# Antibody Fv design against a CatB-related O-acetyltransferase from Nitrospira sp.

Target sequence: MYIEEGLIAGDYVYIGPYSQLSPQVHIGHYSSLSAHVAVVGRDHYCDTPGTPIVFSGRPPSCVTRIGADVLVGHGAILLRGITIGNGAIVGAGAVVTKDVPPYAIVGGVPARVLRYRFNEQEHAIHEAMLAEPTRRGTHPGRPR

Starting Fv, numbered sequentially along each chain: VH: EVQLQQSGTVLARPGASVKMSCEASGYTYDHVSIHWVKQRPGQGLEWIGAIDLEDGKTSYIQKFKGKAKLTAVTSTTSVYMELSSLTNEDSAVYYCTLREHLTGYTYWGQGTLVTVSA VL: EIVLTQSPVTLSVTPGDSVSLSCRASRDIGLLLHWFQQTSHESPRLLIKYAKVRISGIPSRFSGSGSGTDFTLSINSVETEDFGMYFCQQSDDKVHTFGGGTKLEIK

A model of the two together, with the target as the first chain:
């Protein structure tokens, strides 16, 4: 596991082994990153004609935001600086280059929305739960 | 940041029609709708209708069916409401609002004042 | 069409009092009820979504409760900036009706 500076994690956050997180990753309550998840990219400007990437300077530090109750699947790659909305699910091996809407299930390379978790009443129930103080549940344990 | 900019004050005569605009910016495009709300002076809020920006479907409260018509321009984020057969009862402020379906957030425009007088 | 009945129509209070505003729906709408504030100057603003979820930036003296048909907006220790109109709205139908409103006014 390789976690750089500025990690802020909520309650009951899990970060799987061999995951690699760039600086300034914020993770909301209940969220799980599976094994081999990477938050990477945005290391250099690359839009100056006549200037090699290595000499183009670095963008300002940016925050990668992962909401509450997010599941990031095994081997997923997240572009630094994106926002993953509350309740989203990132499929295994997905390459996420853009913000993910709340409660979206995304997959593929590049990742796209496949469907949503809930209908409107179910969204309301889940949003109300997320607004409450965090509470312990029964963790299922590691797969065998 | 979500912002809604509405068109300016309208002075109209009875029997005429008026078309007002609402331009939305700063929102996540996928799952939003624009809703219109009427408020007469000193009175409460009255929901008129909505247009879903994803699929263009409209819905109206029965009182405004045939009275209000909502349209959207697919190449921009502009929504229009046309009110027909104006009477003094139509003198009000008309708000547009943007509702985010996935999160339940609602944002309000500044309102358009419509005054109908002979 | 879903009817929302707000009560009382008017509340006259002094700053520092705590109040409760009622909204009753004509049928079960689950949690799909939202509260808006309109002070003397302009567009309403969202206070509470989904019956209970306070919007970021809204003071903690505001809270929402209820589900189904009966909903309450509570204001603990009213401040002078809180006077104005309060509306509930439901989103359980394609037609998103409002309640008639409650006016919160100084004494």
């Amino acid at each position: 596991m390789y976690i750089e500076e500025g990690l802020i994690a909520g309650d009951y956050v899990y970060i799987g082994p061999y995951s690699q997180l760039s600086p300034q990753v914020h993770i909301g309550h209940y969220s799980s990153l599976s094994a081999h998840v990477a938050v990477v990219g945005r290391d250099h400007y690359c839009d100056t004609p006549g200037t090699p990437i290595v000499f183009s300077g670095r963008p300002p530090s940016c925050v990668t935001r992962i909401g509450a109750d997010v599941l990031v699947g095994h081997g997923a790659i997240l572009l630094r600086g994106i926002t993953i909305g509350n309740g989203a699910i990132v499929g295994a091996g997905a390459v996420v280059t853009k913000d993910v809407p709340p409660y979206a299930i995304v997959g593929g390379v590049p990742a796209r929305v496949l469907r949503y978790r809930f209908n409107e009443q179910e969204h309301a129930i889940h949003e109300a739960m997320l607004a409450e103080p965090t509470r312990r549940g029964t963790h299922p344990g590691r797969p065998r | 940041e979500v912002q809604l900019q509405q068109s300016g004050t309208v002075l109209a005569r009875p029997g005429a029609s008026v078309k007002m605009s609402c331009e939305a910016s700063g929102y996540t495009y996928d799952h939003v709708s624009i809703h219109w709300v009427k408020q007469r002076p000193g009175q409460g809020l009255e929901w008129i209708g909505a247009i879903d920006l994803e699929d263009g479907k409209t819905s109206y409260i029965q009182k405004f069916k045939g009275k209000a018509k909502l349209t959207a321009v697919t190449s921009t984020t502009s929504v229009y409401m046309e009110l027909s057969s104006l009477t003094n009862e139509d003198s009000a402020v008309y708000y547009c609002t943007l509702r985010e379906h996935l999160t339940g957030y609602t944002y309000w425009g500044q309102g358009t004042l419509v005054t109908v007088s002979a | 069409e879903i009817v929302l009945t707000q009560s009382p129509v008017t509340l006259s209070v002094t700053p520092g009092d705590s109040v409760s505003l009622s909204c009753r729906a004509s049928r079960d709408i689950g949690l799909l009820l939202h509260w808006f504030q309109q002070t003397s100057h302009e567009s309403p603003r969202l206070l509470i979504k989904y019956a209970k979820v306070r919007i970021s930036g809204i003071p903690s003296r505001f809270s929402g409760s209820g589900s189904g048909t009966d909903f309450t907006l509570s204001i603990n220790s009213v401040e002078t900036e809180d006077f104005g109109m309060y509306f509930c709205q439901q989103s359980d139908d394609k037609v998103h009706t409002f309640g008639g409103g409650t006016k919160l006014e100084i004494k």

All structures and changes in binding described here were computed, not measured.

## Heavy-chain CDR-H2 and CDR-H1

Step 1 made H:G56L in CDR-H2, where glycine had no lasting contact with the target (H: and L: mark the binder's heavy and light chains; target residues have no prefix). Computed binding stayed about level, so the starting design remained the current lead. Leucine did not engage the target either, which probably explains the indifference.

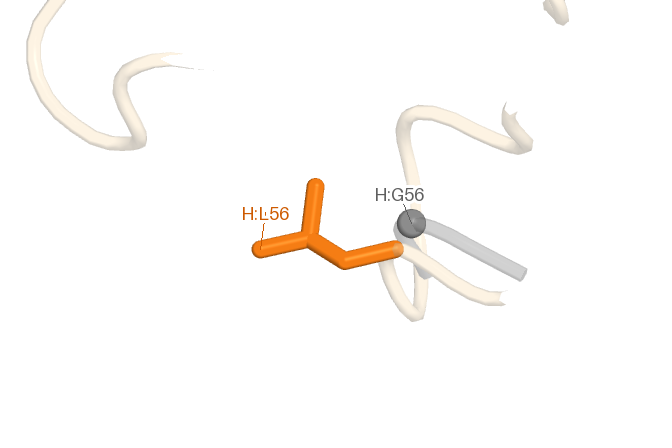
H:G56L, with the old residue gray and the new one orange; target residues, blue in close-ups, are too distant to appear here. The close-ups each come from a single predicted structure, whose polar contacts are dashed; the description keeps to bonds found in a majority of the models.

Step 2 tried H:D30N+H:G56L, adding a substitution at a CDR-H1 aspartate that also lacked a stable target partner. The pair was predicted to bind more tightly and was carried forward. Neither new residue formed a persistent contact, so the contacts do not explain the gain. Since H:G56L alone had been neutral, H:D30N probably mattered, by itself or together with the leucine.

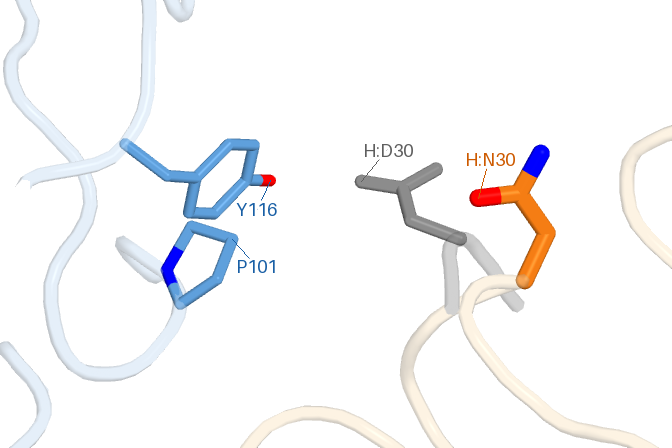
H:D30N with target residues P101 and Y116.

## CDR-L3, CDR-H3 and CDR-L1 along the target helix

In step 3, L:D92E lengthened a CDR-L3 aspartate that hydrogen-bonded to Q121 on the target helix. Predicted binding hardly moved, and aspartate was retained. Glutamate only grazed Q121, suggesting that this hydrogen bond was not essential, at least while the position stayed acidic.

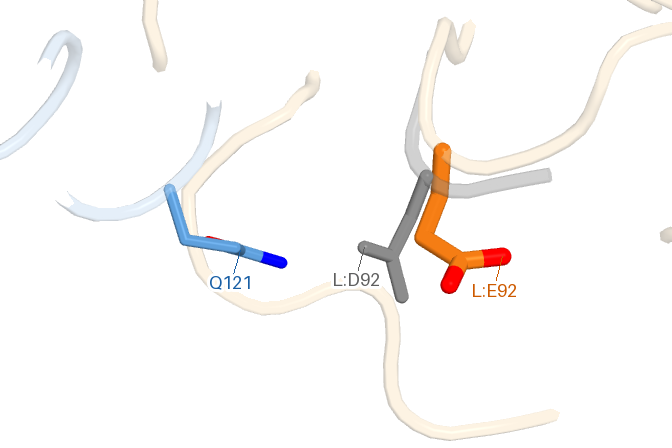
L:D92E beside target Q121.

Step 4 introduced H:H101K in CDR-H3, where histidine just brushed target H123. Computed binding went up, and the variant became the current lead. Lysine's contact with H123 was equally marginal, so no new interaction accounts for the result. Its positive charge may have suited a helix bearing the acidic E120 and E127, even at a distance.

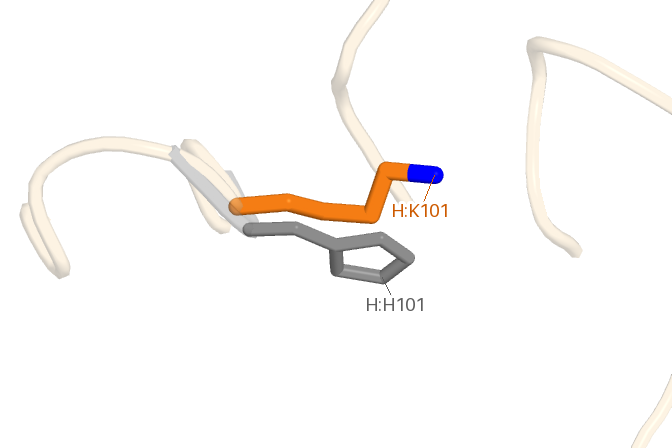
H:H101K, with no target residue near enough to be drawn.

Step 5, L:I29M, altered a CDR-L1 residue that made a backbone hydrogen bond to Q121. The variant was predicted to bind about as well as the current lead and was set aside. Methionine kept the bond, as might be expected of an interaction that depends little on the side chain.

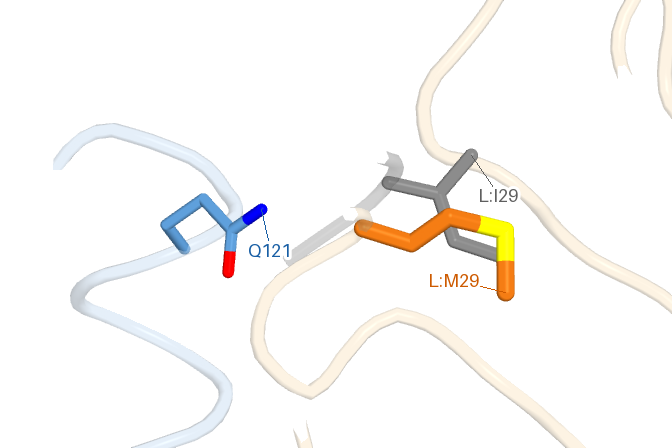
L:I29M with target Q121.

In step 6, L:L32D replaced a CDR-L1 leucine that lay against E120 and Q121. This was predicted to weaken binding greatly, and leucine stayed. The Fv adopted a different pose, with the aspartate barely reaching P101. Leucine had probably covered the aliphatic stems of the two polar side chains, whereas aspartate would offer less nonpolar surface and put a negative charge beside E120.

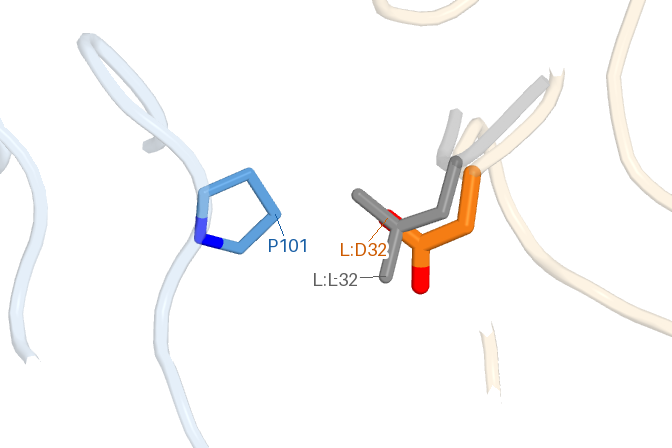
L:L32D near target P101, with the old binder superimposed on the new pose.

Step 7 made H:T103N at a CDR-H3 threonine resting on P102, in a target loop. The result was a poorer predicted binder and was dropped. Asparagine left P102 and only skimmed H123. Elsewhere, L:Y50 shifted from E127 to pack and hydrogen-bond with E120, while L:V53 picked up E127. Threonine's methyl group likely suited the nonpolar proline ring better than an amide did.

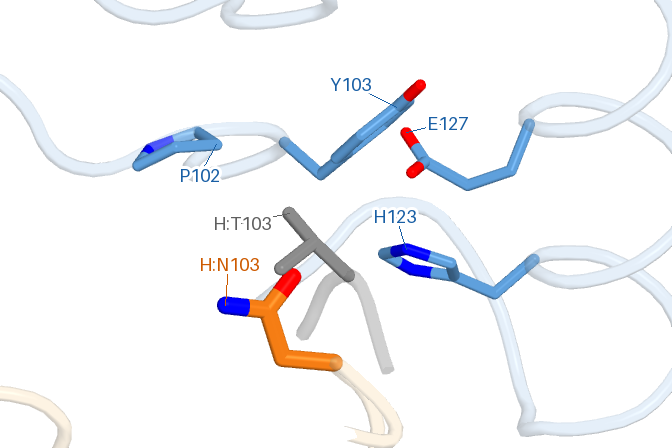
H:T103N among target P102, Y103, H123 and E127.

Step 8 combined L:L31Y+L:D92S. The leucine had nestled against A124 and I125 and made a backbone hydrogen bond to Q121, to which the aspartate also hydrogen-bonded. Computed binding went down sharply, and neither substitution was kept. Tyrosine held the backbone bond and I125 but lost A124, and serine had no regular partner. A new salt bridge from L:K52 to E132 and packing of L:V53 against E127 did not compensate. The aromatic ring may have fitted the helix surface poorly, but its effect cannot be separated from the loss of the aspartate.

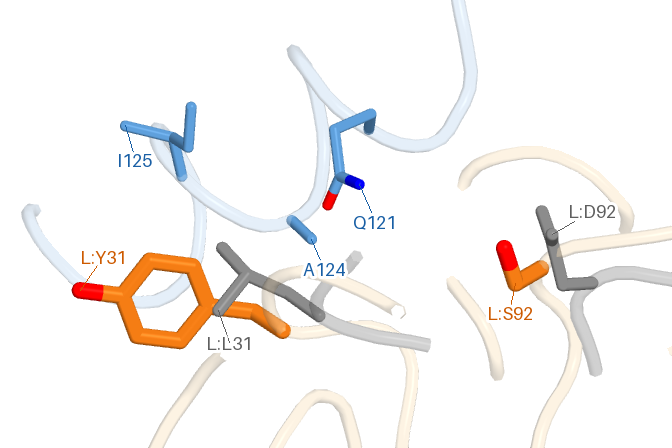
L:L31Y+L:D92S with target Q121, A124 and I125.

## Around the target's proline loop and Y116

In step 9, H:H31Q exchanged a CDR-H1 histidine that, in the current lead, both packed against and hydrogen-bonded to Y116 on a target strand. The substitution was predicted to improve binding and was adopted. Glutamine preserved the hydrogen bond but now packed against P101. Its flexible side chain plausibly let the amide satisfy the tyrosine while the methylene groups met the proline.

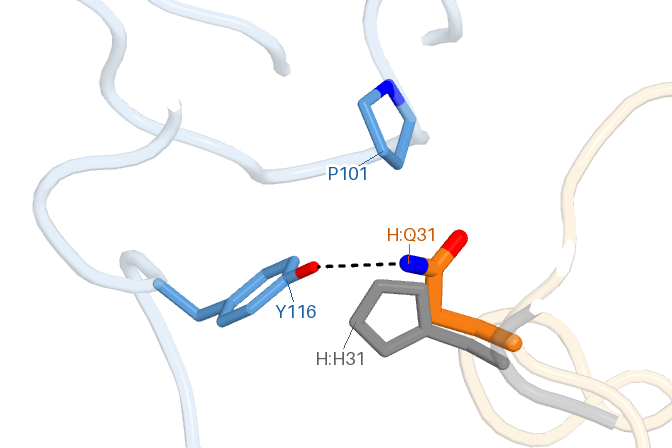
H:H31Q with target P101 and Y116.

Step 10, H:L102G, removed the side chain of a CDR-H3 leucine that contacted P102, Y116 and H123 and formed a backbone hydrogen bond to H123. The variant was predicted to bind more weakly, leaving the current lead in place. Glycine made only glancing contacts with Y103, E120, H123 and E127, and H:T103 lost the packing it had by then acquired against E127. The likely cost was the nonpolar bulk that had spanned the target's loop, strand and helix.

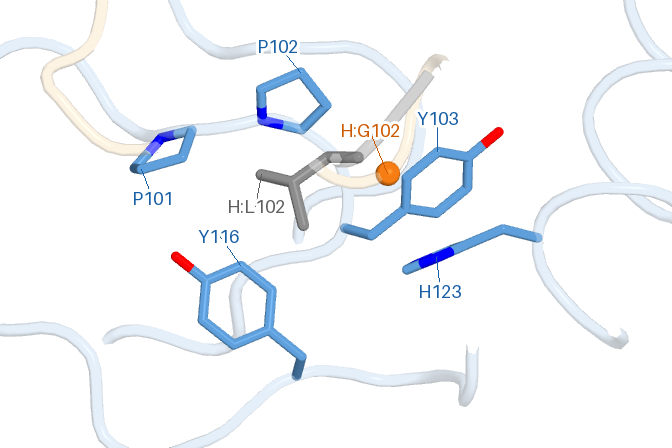
H:L102G with target P101, P102, Y103, Y116 and H123.

Step 11 tested H:Y29L+L:I29R. The CDR-H1 tyrosine had stretched along D99, V100, P101 and P102, while the CDR-L1 isoleucine had its backbone hydrogen bond to Q121. Together the substitutions were predicted to impair binding severely, and both were discarded. Leucine scarcely reached P101 and P102, and arginine merely brushed Q121. H:Q31 came away from P101 and H:T103 from P102 and E127, although L:V53 gained A131. Aromatic rings pack well against prolines, so losing tyrosine may have loosened this patch, but either substitution could have driven the decline.

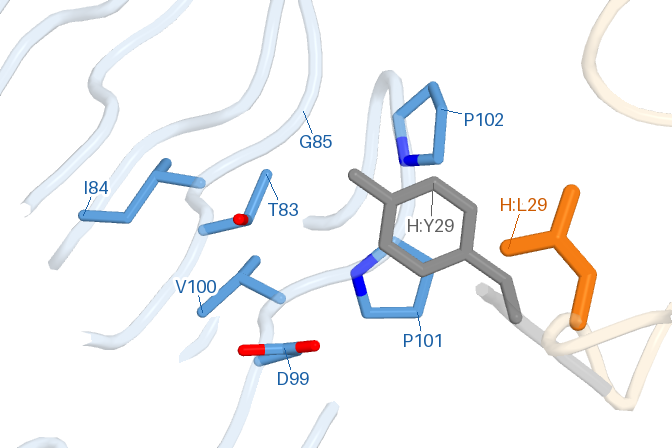
H:Y29L with target T83 to G85 and D99 to P102.

## CDR-L2 and CDR-L1 on the helix face

In step 12, L:V53Y enlarged a CDR-L2 valine that sat against A128. Computed binding went down, so valine was retained. The Fv was modelled in another pose, with tyrosine against Y116 and H123. A large ring may not have fitted where the small valine met the helix, though the rearrangement makes a local explanation uncertain.

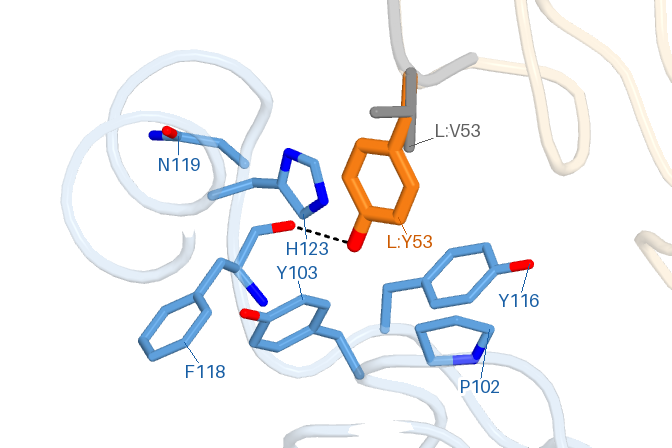
L:V53Y with target P102, Y103, Y116, F118, N119 and H123, the old binder overlaid on the new pose.

Step 13 made L:G30N+L:L31I. Glycine had lightly touched Q121, and leucine had supplied a backbone hydrogen bond to Q121 and packing against A124 and I125. This was a much poorer predicted binder and was not taken forward. No reliable pose emerged, so new contacts could not be assigned. Losing glycine's flexibility or adding a branch close to the backbone might have distorted the loop, but neither substitution was tested alone.

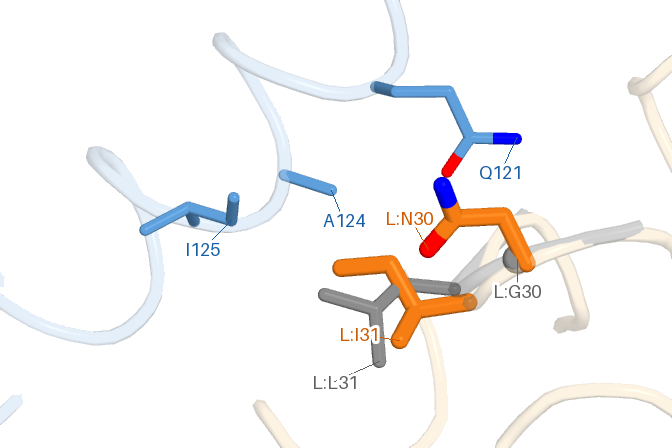
L:G30N+L:L31I placed on the earlier design's pose, with target Q121, A124 and I125.

## CDR-H3 between loop, strand and helix

In step 14, H:L102V shortened the leucine that lay against P102, Y116 and H123 and made a backbone hydrogen bond to H123. The variant was predicted to bind far more weakly, and leucine was kept. Valine still packed against those residues, and also Y103, but the hydrogen bond disappeared. H:T103 lost E127, while H:Q31 gained packing against Y116. Lost bulk alone cannot explain this, because glycine had cost less. Valine's branching next to the backbone may additionally have strained the loop.

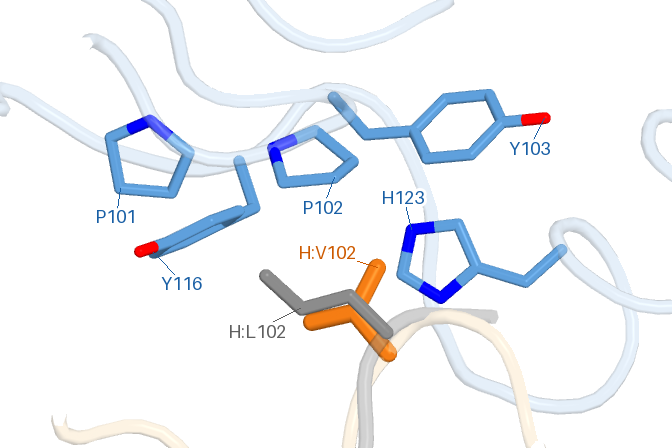
H:L102V with target P101, P102, Y103, Y116 and H123.

## The whole interface

The best design came from step 9 and carried H:D30N+H:H31Q+H:G56L+H:H101K, with the light chain unchanged. It was predicted to bind far more tightly than the starting Fv, with moderate confidence in the modelled interface.

Final sequence: VH: EVQLQQSGTVLARPGASVKMSCEASGYTYNQVSIHWVKQRPGQGLEWIGAIDLEDLKTSYIQKFKGKAKLTAVTSTTSVYMELSSLTNEDSAVYYCTLREKLTGYTYWGQGTLVTVSA VL: EIVLTQSPVTLSVTPGDSVSLSCRASRDIGLLLHWFQQTSHESPRLLIKYAKVRISGIPSRFSGSGSGTDFTLSINSVETEDFGMYFCQQSDDKVHTFGGGTKLEIK

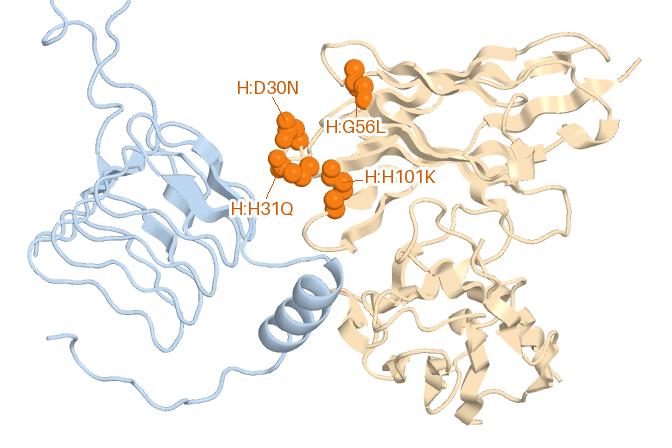
The final complex, with the target pale blue, the binder pale orange and side chains that differ from the start as orange spheres.

The predictions favor a binder that holds both the target helix from E120 to A128 and the patch formed by P101, P102 and Y116. On the helix, this meant basic H:R99 and L:K49 opposite E120 and E127, polar L:S91 and L:D92 for hydrogen bonds to E120 and Q121, and CDR-L1 backbone bonds to Q121. Packing came from the leucines L:L31 and L:L32, aromatic L:Y50 and compact L:V53. At the proline patch, the predictions favor leucine at H:102, threonine at H:103, glutamine at H:31 and probably an aromatic ring at H:29. At the margins they favor lysine at H:101 and asparagine at H:30, the latter tested only alongside H:G56L.

They argue against an acid at L:32, a bulky ring at L:53, asparagine at H:103 and a shorter side chain at H:102, especially a beta-branched one. The paired substitutions involving L:L31 or H:Y29 were also strongly disfavored. Predicted gains came from changes around the heavy-chain edge of the interface that left its nonpolar packing residues in place.